Designing a minibinder for a gamma-glutamylcyclotransferase family protein

The target is a gamma-glutamylcyclotransferase family protein from Betaproteobacteria.

Target sequence: MQHALFIYGTLMPGLRLEAEMHGARFVGAAQVPGRLVDVGRYPGLLHGEGQVTGEVYEVDDAHLARLDAVEDMVPGHRAASQYWREEVTVVGGPLHGQRVQTYVYNCPTEDCTPIGHGDYRRYIREVGRES

Starting binder sequence: SAIEELAQQVATLREHMKTANPAQKEQFRELESEIIKTLIELVALEAAEAAAAQGHGDPEELRKIRPELMEQFREIKAKYQRIVNDFLNQ

The two are predicted to dock like this:
């Protein structure tokens, strides 16, 4: 079975965890509703006002299960998970209205720096971070 | 159970992060990641053991894995206790 997955952080091409997406089929660039924060070494997507910039891929069941482990998602234990996979709707562009899954950050964010424009690739260039 | 204990450790670390300094927050995030990885392995082991009880798997293989994972759990517990005790005694 194939799943549409929206990624917005270090899994994207050129970034630290890009190898985890090898074998996935690129569908297109997209935005989803939400807010983006800098957790320290990687971003977190939160529900809220705004838009987050990213990319949609297709992955099979086995690949999705590996990505869940990479994102520290504990099956059956949402509260203990660092990210939780949820369904969201793409806004704007050629994929507008498409239902996709994404990893929503599930830890406290009181001290996280907001990424106001919602674009992690742009953000890491602005702050000079090596991916 | 080990799963319930590790889940509680994650919740406790997240609560302590609210008052930790930046270096302590980073240390807690690293420990949290280690705890969660062990949680994922334990949840997977329990699922595999349940499947083996229904004839879907190799129960002898799982009996070899469980002691190793319980040792990992004990190591994580010791590390958690040390780090949290240091934080509380600062």
């Amino acid at each position: 079975m194939q799943h549409a997955l929206f990624i917005y952080g270090t899994l994207m091409p050129g970034l630290r965890l890009e190898a985890e997406m090898h074998g996935a089929r690129f569908v297109g660039a997209a935005q989803v509703p939400g807010r983006l924060v800098d957790v320290g070494r990687y971003p977190g997507l939160l529900h809220g006002e705004g838009q987050v910039t990213g990319e949609v891929y297709e992955v099979d069941d086995a690949h999705l299960a590996r990505l869940d482990a990479v994102e520290d998602m504990v099956p059956g234990h949402r509260a203990a998970s660092q990210y939780w996979r949820e369904e969201v709707t793409v806004v704007g562009g050629p994929l507008h209205g498409q239902r996709v899954q994404t990893y929503v950050y599930n830890c406290p964010t009181e001290d996280c720096t907001p990424i106001g424009h919602g674009d992690y690739r742009r953000y890491i260039r602005e702050v000079g971070r090596e991916s | 159970s080990a799963i319930e204990e590790l889940a509680q450790q994650v919740a406790t670390l997240r609560e302590h992060m609210k008052t930790a300094n930046p270096a302590q927050k980073e240390q807690f995030r690293e420990l949290e990641s280690e705890i969660i990885k062990t949680l994922i392995e334990l949840v997977a082991l329990e699922a595999a053991e349940a499947a083996a009880a229904q004839g879907h798997g190799d129960p002898e293989e799982l009996r070899k894995i469980r002691p190793e994972l319980m040792e990992q759990f004990r190591e994580i517990k010791a590390k958690y206790q040390r780090i949290v005790n240091d934080f509380l005694n600062q």

All structures and outcomes here are computed predictions, untested by experiment.

1. Problem: What do the binder replacements K18Y, in helix 1, and R29L, in helix 2, do to the starting design? Solution: Predicted affinity is higher, and this mutant becomes the running best. K18 has no steady partner, whereas Y18 rests against target P108 and E110. R29 only grazes target V39, while L29 lightly touches target V39, Y42, Q82 and Y105. Leucine may suit this largely nonpolar patch, but either replacement could explain the gain.

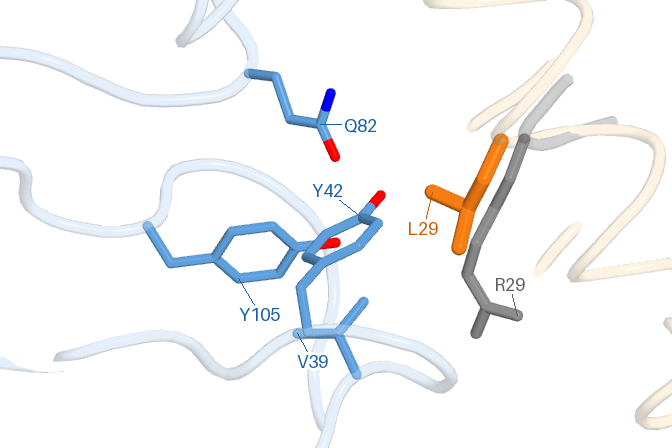
R29L beside target V39, Y42, Q82 and Y105, with the old side chain gray, the new one orange and target residues blue. Throughout, dashed lines are the polar contacts of just the one model drawn; the text counts only contacts that most of the models share.

2. Problem: What follows from the reversal Y18K together with E32M in helix 2? Solution: The mutant is predicted to bind far more tightly, and both replacements are kept. K18 retains target P108 but gives up E110. M32 settles against target Q82 and C107, which E32 hardly reaches. Binder R14 adds a hydrogen bond to the target N106 backbone, and binder I40 meets target A69. Since position 18 merely reverts, methionine's flexible, nonpolar chain is the likelier cause, though it is not tested alone.

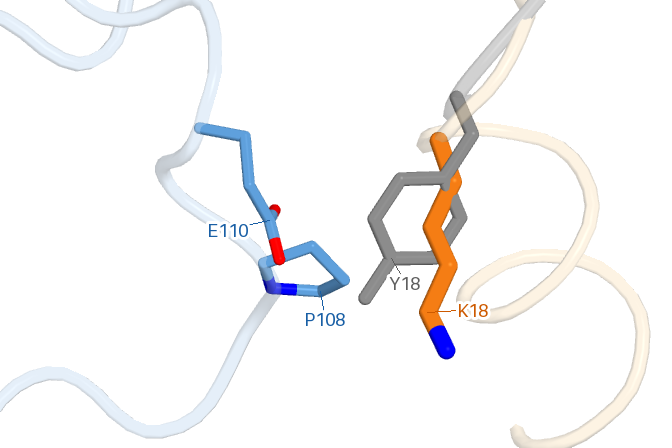
Y18K with target P108 and E110.

3. Problem: How does the running best respond to A7G in helix 1 and L39F in helix 2? Solution: Predicted affinity is far lower, so neither is kept. Beforehand, A7 brushes target A80 and L39 lies against target V74. The mutant cannot be placed reliably, leaving no contacts to explain the loss. Glycine may loosen the helix, or phenylalanine may be too bulky.

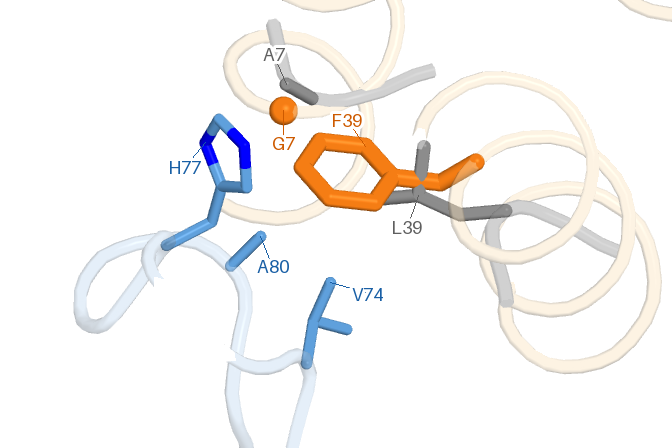
L39F and A7G with target V74, H77 and A80.

4. Problem: What happens with R14L in helix 1 and L29R? Solution: The pair is expected to reduce affinity greatly and is discarded. R14 hydrogen-bonds to the backbone of target S81 and N106 and leans on C107 and P108, but leucine, with no side-chain donor, keeps only C107. Binder K18 and M32 also lose their packing. A hydrogen bond from R29 to the target V39 backbone and a salt bridge from binder K25 to target D111 apparently cannot compensate.

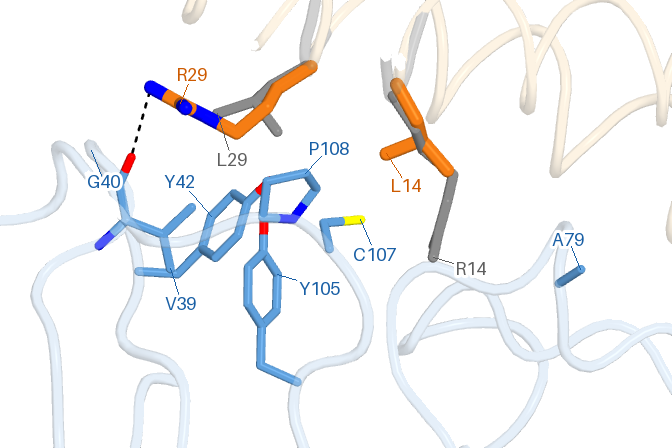
R14L and L29R with target V39, Y42, Y105, C107 and P108.

5. Problem: What if L29R comes with I40R, also in helix 2? Solution: This mutant is predicted to bind far more weakly, and the running best stands. R40 still touches target A69 and V74, but trades packing against M73 for a backbone hydrogen bond. The bonds to target V39 and D111 reappear, while binder R14, M32 and K37 lose contacts with target P108, Q82 and A69, respectively. Arginine's charge may be costly at these mostly nonpolar sites.

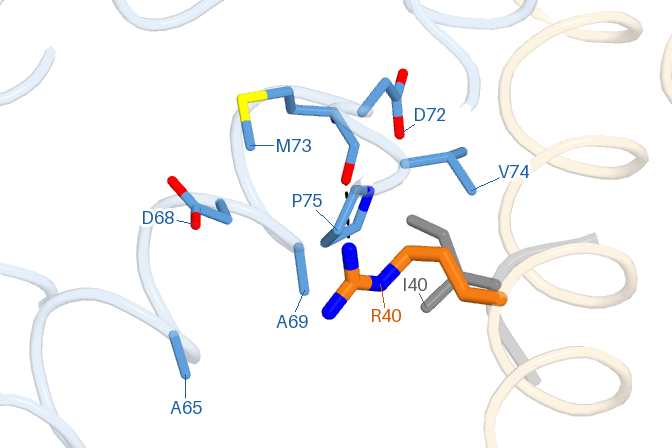
I40R with target A69, D72, M73 and V74.

6. Problem: How do L29D and L39A fare? Solution: Predicted affinity is much lower, and both leucines stay. No dependable bound arrangement emerges, so the reasons are conjecture. Aspartate would bring a charge near target V39, Y42 and Y105, and alanine may be too short to cover target V74.

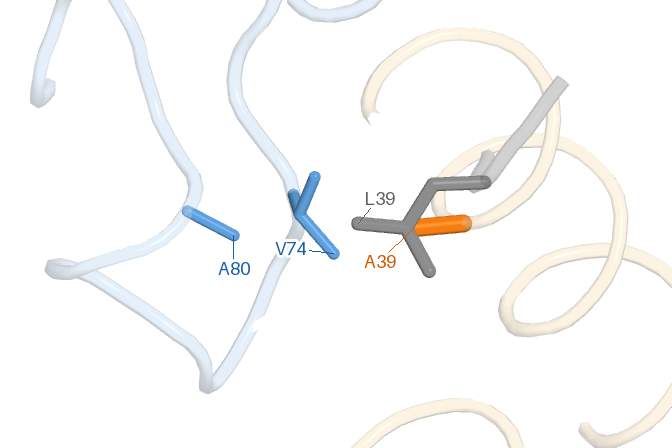
L39A with target V74 and A80.

7. Problem: What does R14Y do alongside L39A? Solution: Together they are expected to reduce affinity sharply, and neither is adopted. The mutant's position on the target is uncertain. A rigid tyrosine probably cannot reproduce arginine's bonds to the target S81 and N106 backbone, although L39A could account for the loss too.

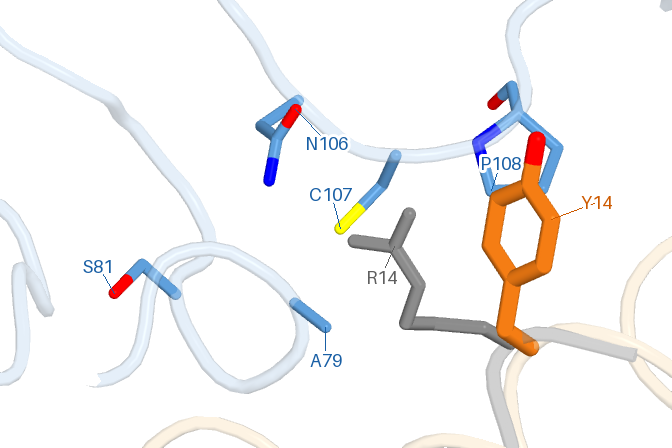
R14Y laid onto the earlier design's pose, with target S81, N106, C107 and P108.

8. Problem: What comes of A7L with Q27E in helix 2? Solution: Predicted affinity is about the same, so the running best is retained. L7 rests on target H77 in place of alanine's light touch on A80, while binder R14 loses target P108. Position 27 has no steady partner as either glutamine or glutamate. Both positions appear to have some latitude.

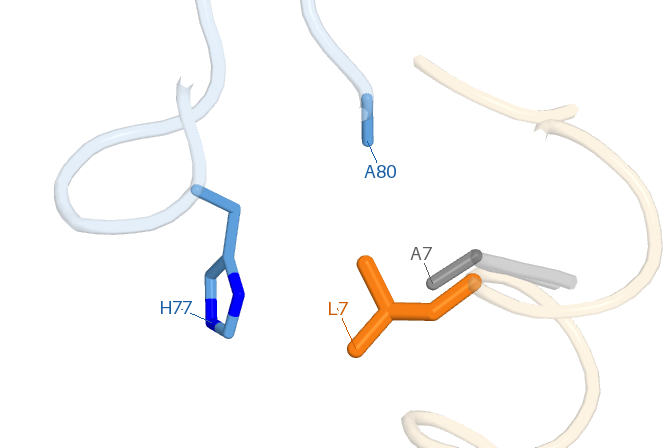
A7L with target H77 and A80.

9. Problem: How does L29R combine with I36Q in helix 2? Solution: The mutant is predicted to bind more weakly and is set aside. Q36 keeps isoleucine's contact with target D72, adds V74 and Q82, and hydrogen-bonds to the A80 backbone. The bonds to target V39 and D111 return, but binder M32 leaves target Q82 and C107. Every L29R mutant loses some M32 packing, which may matter more than the added polar contacts.

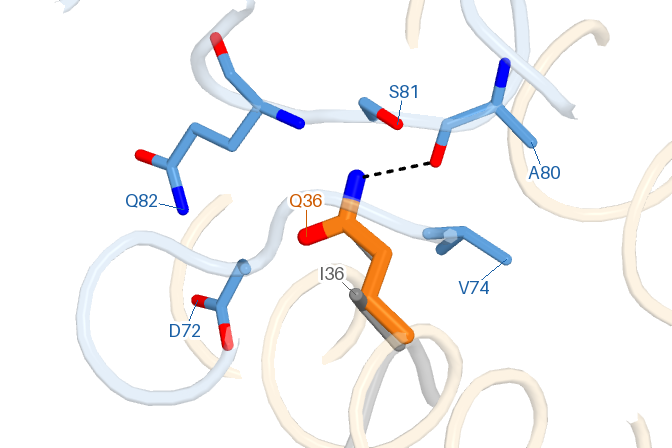
I36Q with target D72, V74, A80, S81 and Q82.

10. Problem: What is the effect of R14K and M17I, both in helix 1? Solution: They are expected to enhance affinity, and both enter the running best. K14 preserves arginine's contacts and adds a hydrogen bond to the target A79 backbone. M17 skims target C107 and P108, and I17 only P108. Binder I36 gains target S81, though binder M32 loses target Q82 and binder K37 its bond to target A69. Lysine's compact charged tip may fit better among the loop's carbonyls, but its effect cannot be separated from that of M17I.

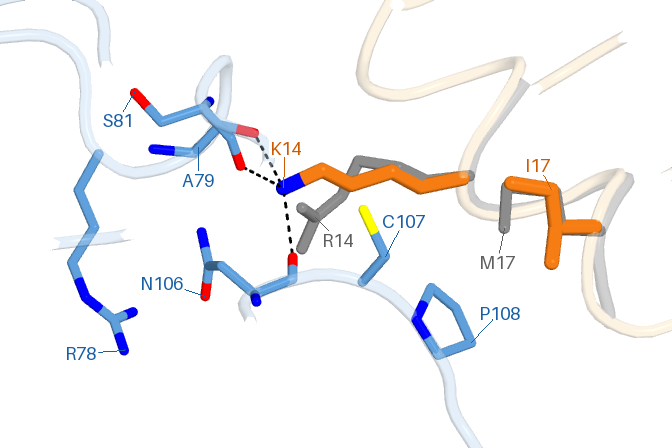
R14K and M17I with target A79, S81, N106, C107 and P108.

11. Problem: Where do K18I and I36L lead? Solution: Predicted affinity is essentially unchanged, and neither is carried forward. I18 meets target P108 as lysine does. L36 keeps target D72 and S81 and adds A80 and Q82, while binder K25 pairs with target D111 and binder M32 regains target Q82. The extra contacts bring no evident benefit.

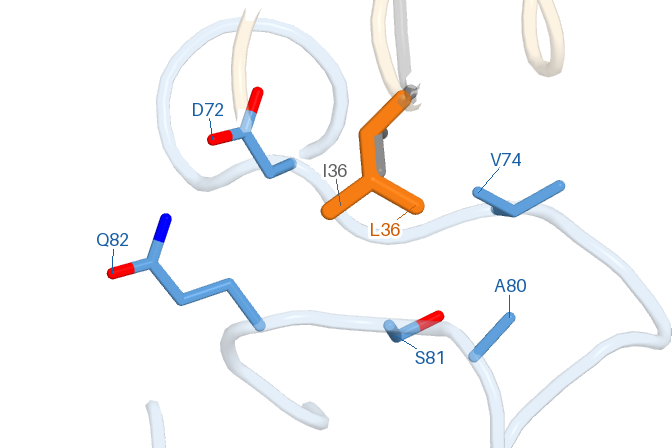
I36L with target D72, V74, A80, S81 and Q82.

12. Problem: What about K14L with E26D in helix 2? Solution: The mutant is predicted to bind much more weakly and is dropped. It has no trustworthy placement to inspect. Leucine cannot supply lysine's hydrogen bonds to the target backbone, and the shorter aspartate may strain the salt bridge that E26 makes with target R41.

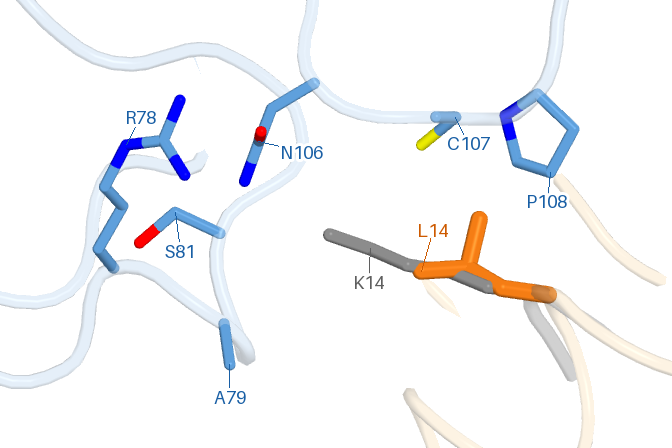
K14L laid onto the earlier design's pose, with target A79, S81 and N106.

13. Problem: How do I36P and L39V affect the binder? Solution: Predicted affinity is far lower, leaving the running best as it is. P36 keeps target D72 but loses S81, V39 still touches target V74, and binder I17 settles onto target P108. These small shifts hardly explain so large a drop. Proline, which lacks a backbone amide hydrogen, plausibly disrupts helix 2.

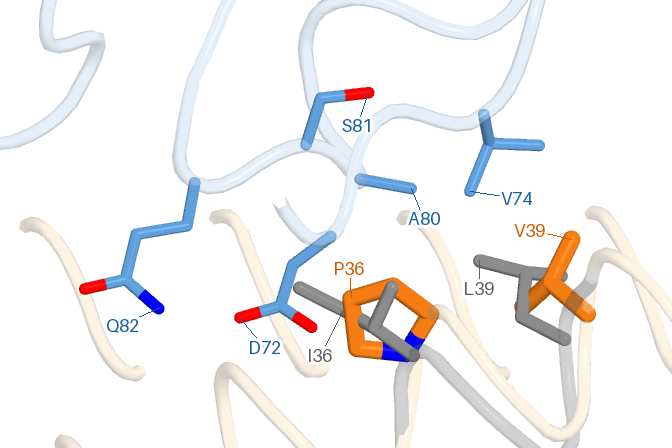
I36P and L39V with target D72, V74 and S81.

14. Problem: What results from K14E with S33R in helix 2? Solution: The pair is expected to reduce affinity greatly and is not kept. The binding geometry is unresolved. Glutamate would likely repel the target carbonyls that accept lysine's hydrogen bonds, and arginine may crowd the spot where the small S33 bonds to target D72.

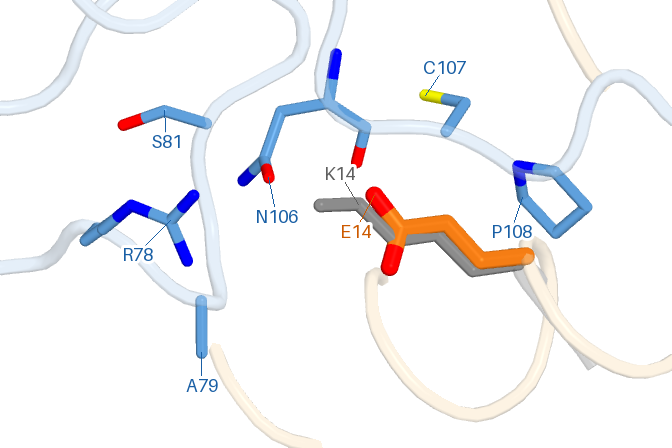
K14E laid onto the earlier design's pose, with target A79, S81 and N106.

15. Problem: How does a mutant carrying K14F and I36S compare? Solution: It is predicted to bind far more weakly, so K14 and I36 remain. Again, no reliable complex is available. Phenylalanine has no side-chain donor for the target backbone, and serine probably sacrifices isoleucine's packing against target D72 and S81.

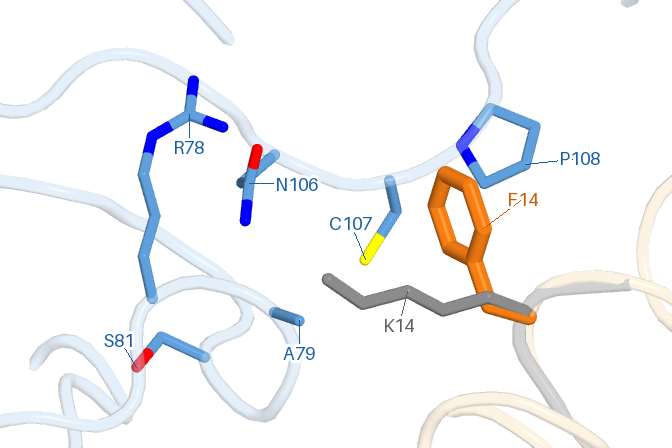
K14F laid onto the earlier design's pose, with target A79, S81, N106 and C107.

16. Problem: What do M32S and K37M, both in helix 2, bring? Solution: Predicted affinity is much lower, and both are rejected. S32 no longer reaches target C107, M37 cannot form lysine's salt bridge with target D72, and binder I36 loses target S81. The missing packing, the missing charge or both may be responsible.

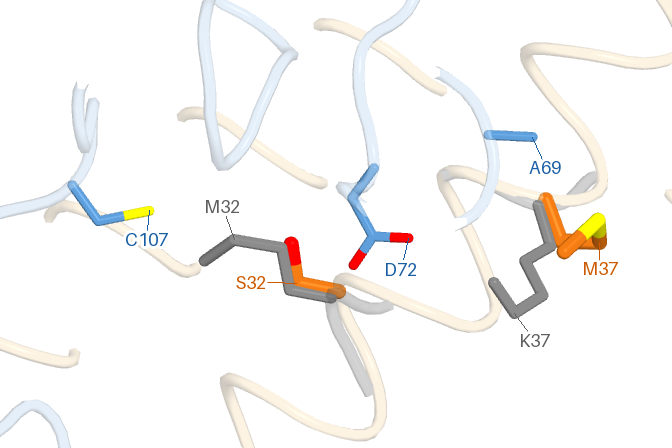
M32S and K37M with target A69, D72 and C107.

The best design overall is mutant 10, which differs from the start by R14K, M17I, R29L and E32M. It is predicted to bind far more tightly than the starting design, with a confidently modelled interface.

Final binder sequence: SAIEELAQQVATLKEHIKTANPAQKEQFLELMSEIIKTLIELVALEAAEAAAAQGHGDPEELRKIRPELMEQFREIKAKYQRIVNDFLNQ

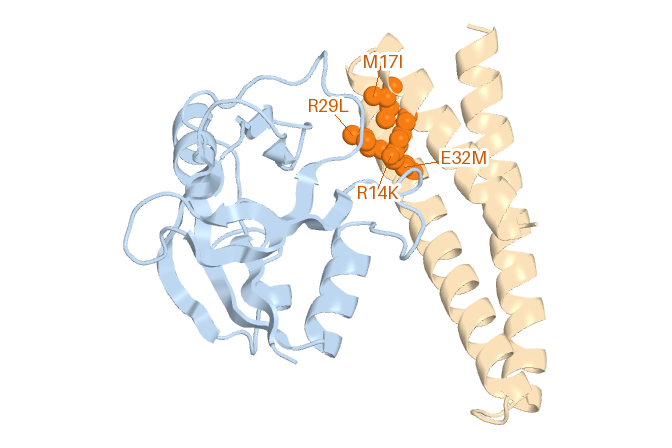
The whole final complex, with the target pale blue, the binder pale orange and side chains that differ from the start as orange spheres.

The predictions favor a binder that lays two helices across a site made mostly of target loops. On helix 1, they favor a flexible, positive donor at position 14, lysine in the best design, to reach the backbone of target A79, S81 and N106. Binder V10 and K18 flank it, resting on target A80 and P108.

On helix 2, they favor nonpolar side chains: L29 near target V39, M32 on target C107, isoleucine or leucine at 36 against target D72 and S81, and L39 and I40 around target V74. Polar partners complete the interface, with binder E26 pairing with target R41, and binder S33 and K37 holding target D72.

Because replacements come in pairs, the cautions are inferences. The predictions disfavor nonpolar, aromatic or acidic residues at binder position 14, charge at 29 or 40, resizing L39, removing the M32 and K37 contacts, and glycine or proline within the helices. Additional hydrogen bonds do not raise predicted affinity by themselves, so each is best weighed against the packing it displaces.